Designing a nanobody against a protein adenylyltransferase

A tyrosine on a surface loop, just after a serine and a proline, is the landmark of this site on the target, a protein adenylyltransferase. Nearby lie a hydrophobic patch and several acidic side chains. Every structure and binding effect described here is computed, and none of the binders has been made or assayed.

Target sequence: MYVIETLRRHGKEIRERFSVRRMGVFGSYARGDQREGSDVDILVEFDKPTFDNFMDLSIYLKDLLGKEVDLVTPNSLSPYIRPMVEKEVVWCG

Starting nanobody: EVQLVESGGRLVRTGGSLRLSCAASGYTSGNYESGWFRQAPGKEREVVAAILLGSGLYWYADSVKGRFTISRDNAKNTVYLQMNSLKPEDTAVYYCARPGGPYFTDDWEKNMGYWGQGTQVTVSS

Residues are numbered sequentially along each chain, not by an antibody scheme. At the start, the binder's Glu33, in the CDR1 loop, hydrogen-bonds to target Ser78. Binder Val47, Trp59 and Trp108 surround target Tyr80, while Leu52 and Leu57 of CDR2 cover the hydrophobic patch. Each trial alters the best design so far, called the current lead.

Trial 1. Swapping Asn31 to Gln and Trp59 to Val is predicted to diminish binding sharply. In the current lead, Asn31 of CDR1 hydrogen-bonds to target Asp41, and Trp59 of CDR2 rests against target Tyr80. The variant cannot be placed reliably on the target. A longer amide, a lost aromatic ring or both could be responsible.

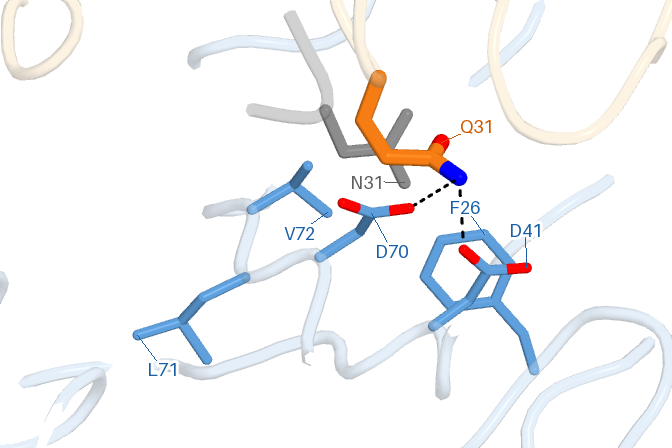
Asn31 to Gln, with the old side chain gray, the new one orange, and target residues including Asp41, Asp70 and Val72 blue. Only one of the repeated predictions is pictured each time, with dashes for its possible hydrogen bonds; the discussion ignores those that don't recur across predictions.

Trial 2. Changing Trp108 to Thr in CDR3 leaves predicted binding about the same. Tryptophan spans target Leu77 through Tyr80, whereas threonine only grazes Ser78 and Pro79. New contacts, binder Ala50 with target Ile81 and binder Leu57 with target Phe26, may compensate. The swap is not kept.

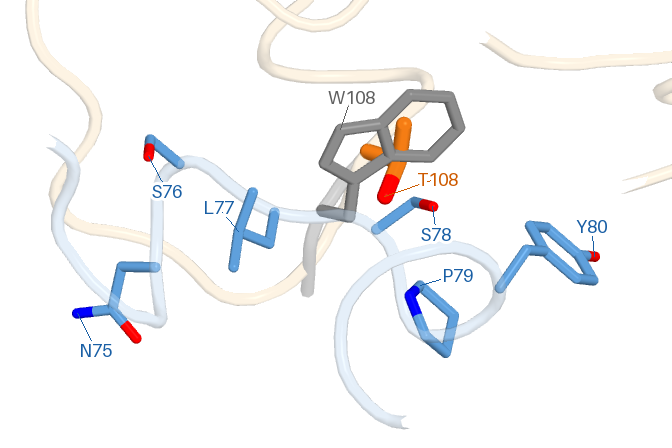
Trp108 to Thr beside the target stretch from Asn75 to Tyr80.

Trial 3. With Glu33 to Asp and Leu57 to Ile, the nanobody is expected to be a much weaker binder. Glu33 normally hydrogen-bonds to both the backbone and side chain of target Ser78, and Leu57 lies against target Ile81 and Met84. No trustworthy pose emerges, and this pair cannot separate the cost of a shorter acid from that of altered branching.

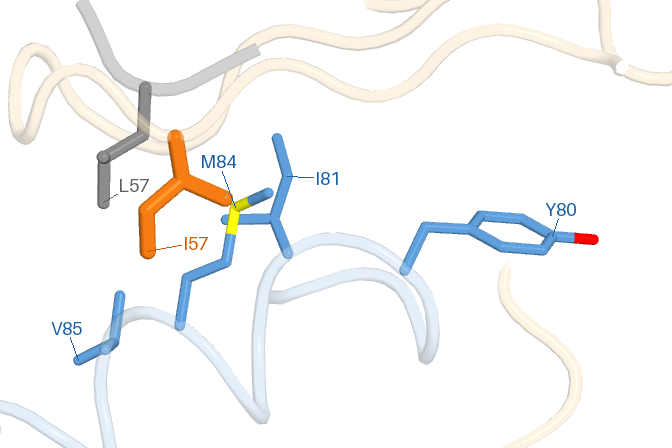
Leu57 to Ile, laid onto the earlier pose, near target Tyr80, Ile81, Met84 and Val85.

Trial 4. Together, Gly30 to Lys and Trp108 to Tyr are predicted to boost binding. In CDR1, a glycine that merely brushes target Asp70 becomes a lysine forming a salt bridge with Asp39. Tyr108 retains contact with target Ser78 and Tyr80. Binder Ala50, Ser55 and Leu57 gain packing, while Asn31 loses its hydrogen bond to target Asp41. Neither swap can claim the credit alone, and both enter the current lead.

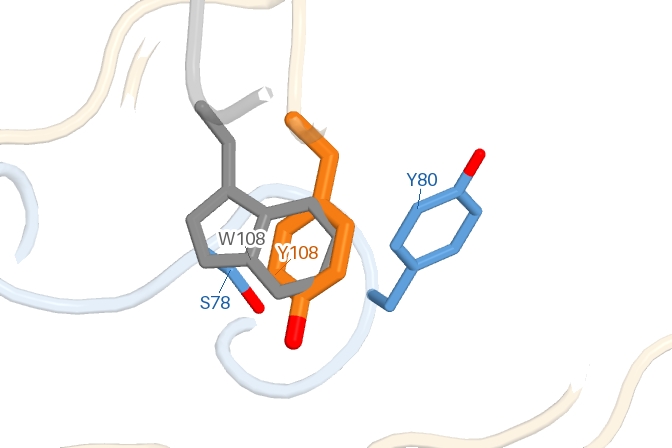
Trp108 to Tyr by target Ser78 and Tyr80, with the old binder laid onto the new pose.

Trial 5. Taking Tyr108 to Phe is expected to give a weaker binder. Both rings sit against target Ser78 and Tyr80, but binder Ala50, Tyr103 and Phe104 lose packing, even as binder Asp106 gains a salt bridge to target Arg82. The tyrosine hydroxyl may help position CDR3, and Tyr108 stays.

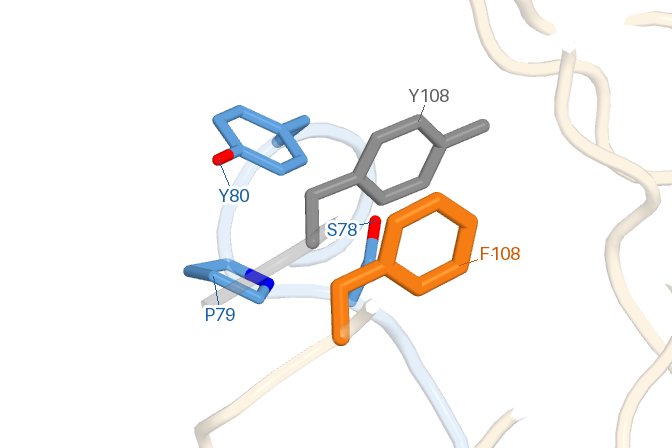
Tyr108 to Phe with target Ser78, Pro79 and Tyr80.

Trial 6. The swap of Phe104 to His makes little difference to predicted binding. Phe104, in CDR3, shares a backbone hydrogen bond with target Asn75 and lies along Ser76 through Pro79, while histidine holds no lasting contact. Binder Tyr103 moves from target Asn75 to Leu77 and Ser78, perhaps filling in. The current lead keeps Phe104.

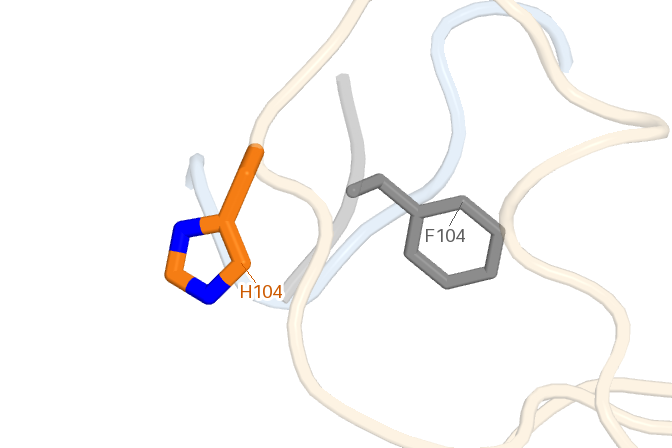
Phe104 to His, with the old binder laid onto the new pose and no target residue near enough to draw.

Trial 7. Changing Lys30 to Asp leaves modelled binding essentially level, and the swap is not adopted. The salt bridge to target Asp39 disappears with nothing in its place, which suggests that this bridge contributes little.

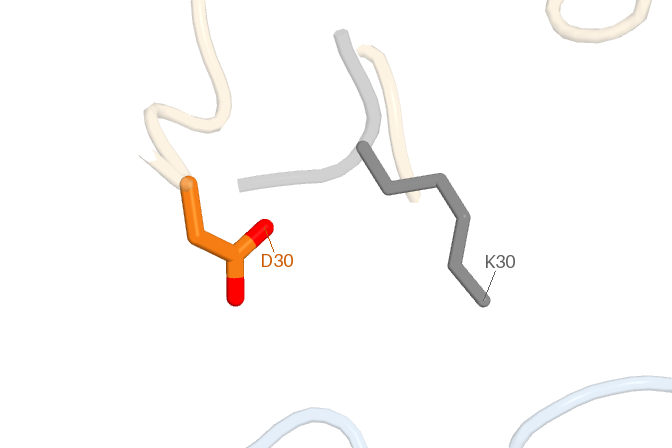
Lys30 to Asp, with the old binder laid onto the new pose and no target residue in drawing range.

Trial 8. Swapping Tyr108 to Ile is predicted to diminish binding. Isoleucine still touches target Ser78 and Tyr80, so the contacts alone do not explain the drop. Like phenylalanine, it lacks a hydroxyl, and a purely nonpolar side chain may suit this spot less well.

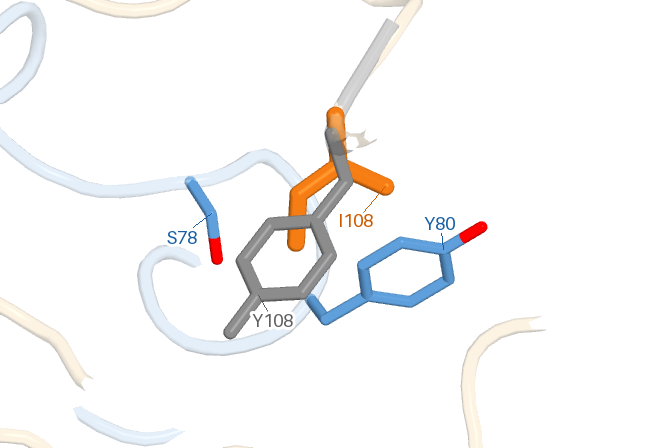
Tyr108 to Ile next to target Ser78 and Tyr80.

Trial 9. The Leu52 to Phe variant is expected to be a far weaker binder. Leucine nestles against target Phe26, Leu77 and Ile81. Phenylalanine keeps the first two but trades Ile81 for Val72, so its large ring may fit the patch poorly despite being hydrophobic.

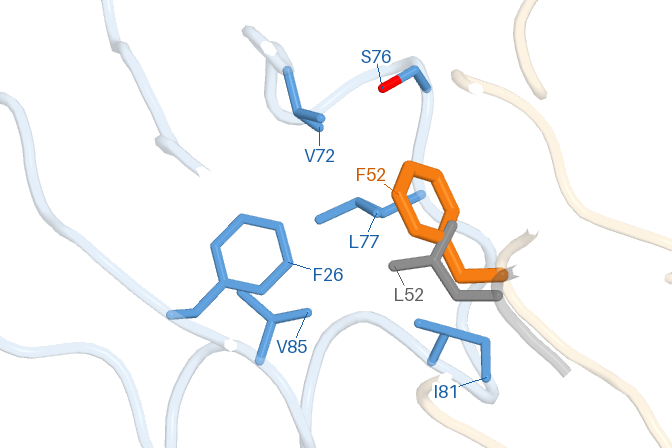
Leu52 to Phe among target Phe26, Val72, Leu77 and Ile81.

Trial 10. On its own, Glu33 to Asp is predicted to diminish binding severely. Glutamate hydrogen-bonds to target Ser78 and leans on Ile81, whereas the aspartate variant has no dependable pose. The charge is unchanged, so reach is the likely problem. This swap could by itself account for trial 3.

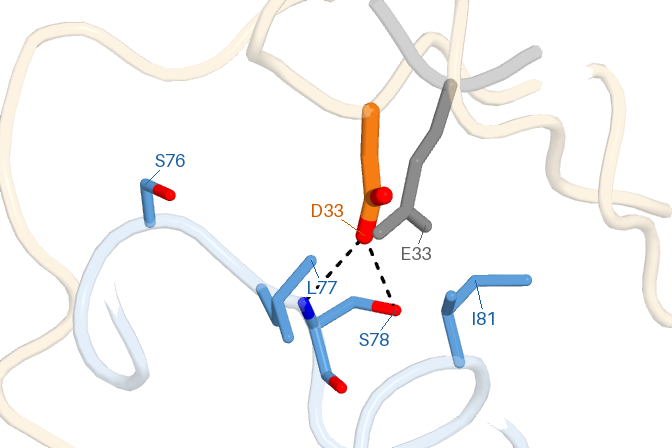
Glu33 to Asp near target Ser76, Leu77, Ser78 and Ile81.

Trial 11. Changing Tyr32 to Lys in CDR1 is expected to yield a stronger binder. Neither side chain touches the target consistently, so direct contacts offer no explanation. Longer-range attraction to target Asp39, Asp41 and Asp70 is one possibility. Lys32 joins the current lead.

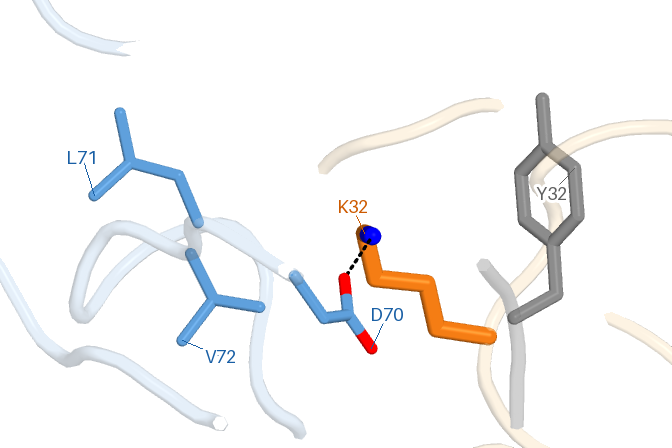
Tyr32 to Lys with target Asp70, Leu71 and Val72.

Trial 12. With Ala50 to Ile in CDR2, predicted binding holds roughly steady. The larger side chain keeps target Ile81 and also reaches Tyr80, but binder Phe104 loses touch with target Pro79. Gain and loss may cancel, and Ala50 remains.

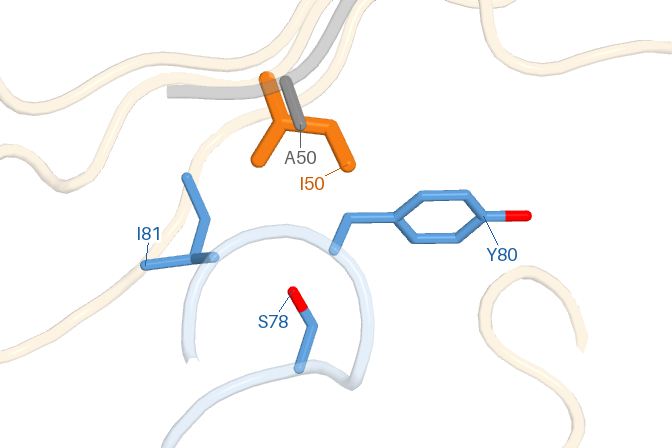
Ala50 to Ile beside target Ser78, Tyr80 and Ile81.

Trial 13. Swapping Leu57 to Arg is predicted to diminish binding greatly. Leucine at this stage contacts target Phe26, Val85 and Glu88. Arginine forms a salt bridge with Glu88, but gives up the hydrophobic partners and brings its positive charge close to target Arg31. Those costs probably outweigh the bridge.

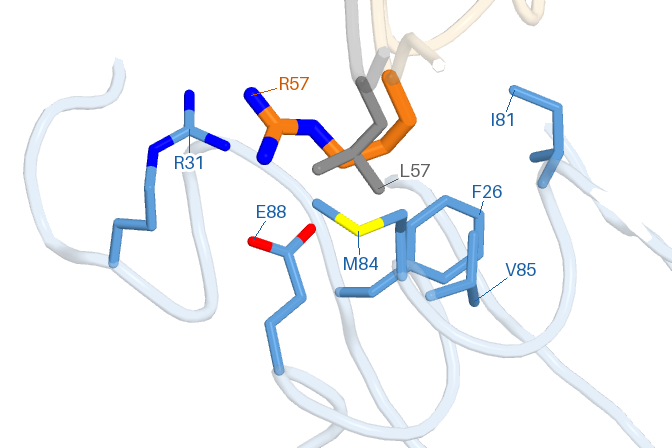
Leu57 to Arg amid target Phe26, Arg31, Val85 and Glu88.

Trial 14. The Tyr103 to Arg variant is expected to be a weaker binder. This CDR3 tyrosine rests on target Asn75, whereas arginine only skims Asn75 and Ser76. A flat ring probably offers a steadier surface than a flexible, charged chain.

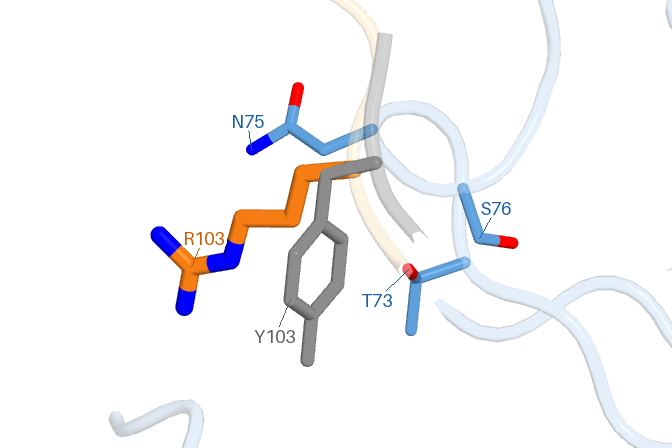
Tyr103 to Arg near target Thr73, Asn75 and Ser76.

Trial 15. Taking Asn111 to Ser in CDR3 is predicted to boost binding. Asn111 hydrogen-bonds to the backbone of target Asn75 in the starting design, but has no persistent contact in the current lead. Serine has none either, leaving the gain unexplained. The swap is carried forward.

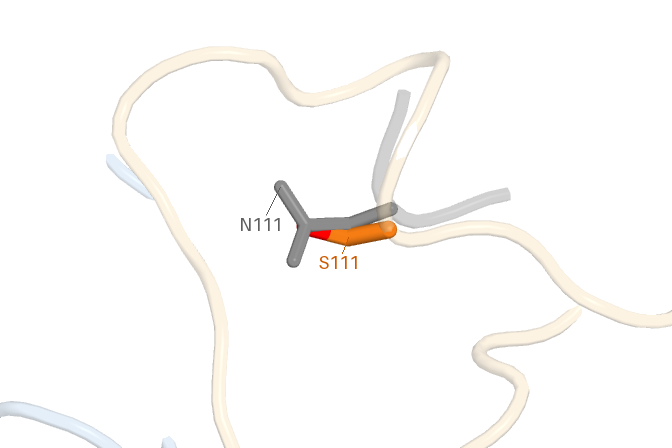
Asn111 to Ser, with no target residue close enough to draw.

Trial 16. Changing Leu52 to Ile is expected to make a weaker binder. Contact with target Phe26 and Ile81 survives, while that with Leu77 is lost. Isoleucine branches closer to the backbone than leucine, and that shape may sit awkwardly here.

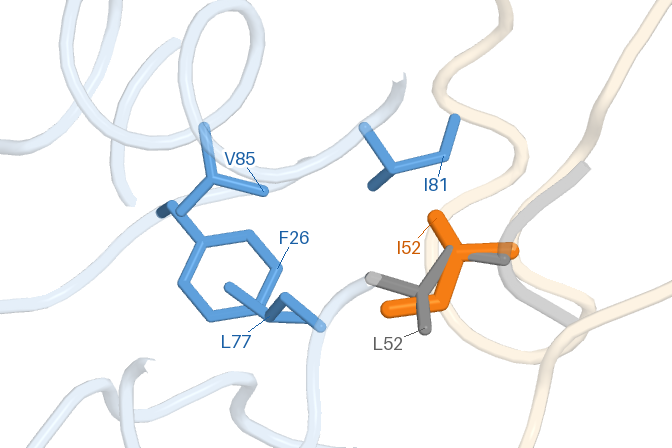
Leu52 to Ile with target Phe26, Leu77, Ile81 and Val85.

Trial 17. Swapping Leu52 to His is predicted to boost binding. Histidine also keeps target Phe26 and Ile81 without Leu77, so that loss alone cannot explain the isoleucine result. Binder Lys32 now meets target Asp70, the backbone of binder Ser55 hydrogen-bonds to target Arg31, and binder Leu57 exchanges target Phe26 for Met84. A compact, polar ring may let these neighbours settle more favorably. His52 enters the current lead.

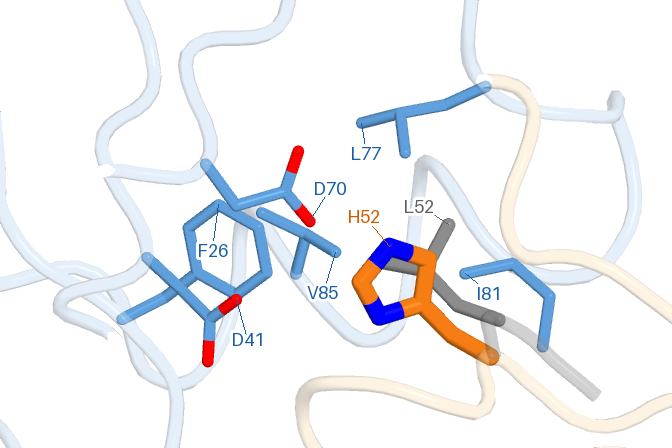
Leu52 to His among target residues including Phe26, Asp70, Leu77 and Ile81.

The best design overall combines Gly30 to Lys, Tyr32 to Lys, Leu52 to His, Trp108 to Tyr and Asn111 to Ser. It is expected to be a far stronger binder than the start. Its interface is modelled with confidence, and the salt bridge to target Asp39 now comes from Lys32 rather than Lys30.

Final nanobody: EVQLVESGGRLVRTGGSLRLSCAASGYTSKNKESGWFRQAPGKEREVVAAIHLGSGLYWYADSVKGRFTISRDNAKNTVYLQMNSLKPEDTAVYYCARPGGPYFTDDYEKSMGYWGQGTQVTVSS

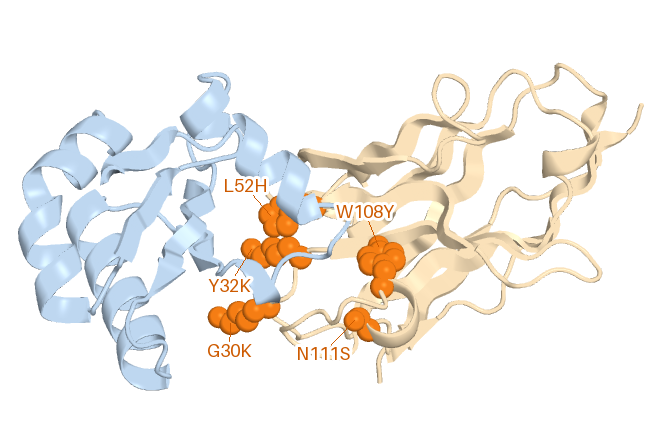
The whole final complex, with the target pale blue, the binder pale orange and side chains that differ from the start as orange spheres.

For this target, the predictions favor a binder that grips the stretch from Asn75 to Ile81. That means a full-length glutamate at binder position 33 for target Ser78, tyrosine at 108 alongside Val47 and Trp59 around target Tyr80, and tyrosine at 103 against target Asn75. Over the hydrophobic patch they favor histidine at binder position 52 and leucine at 57. Lysine at 32, near the target's aspartates, and serine at 111 are also preferred, while positions 30, 50 and 104 tolerate the alternatives tried. The choices to avoid are aspartate at 33, phenylalanine or isoleucine at 52 or 108, and arginine at 57 or 103.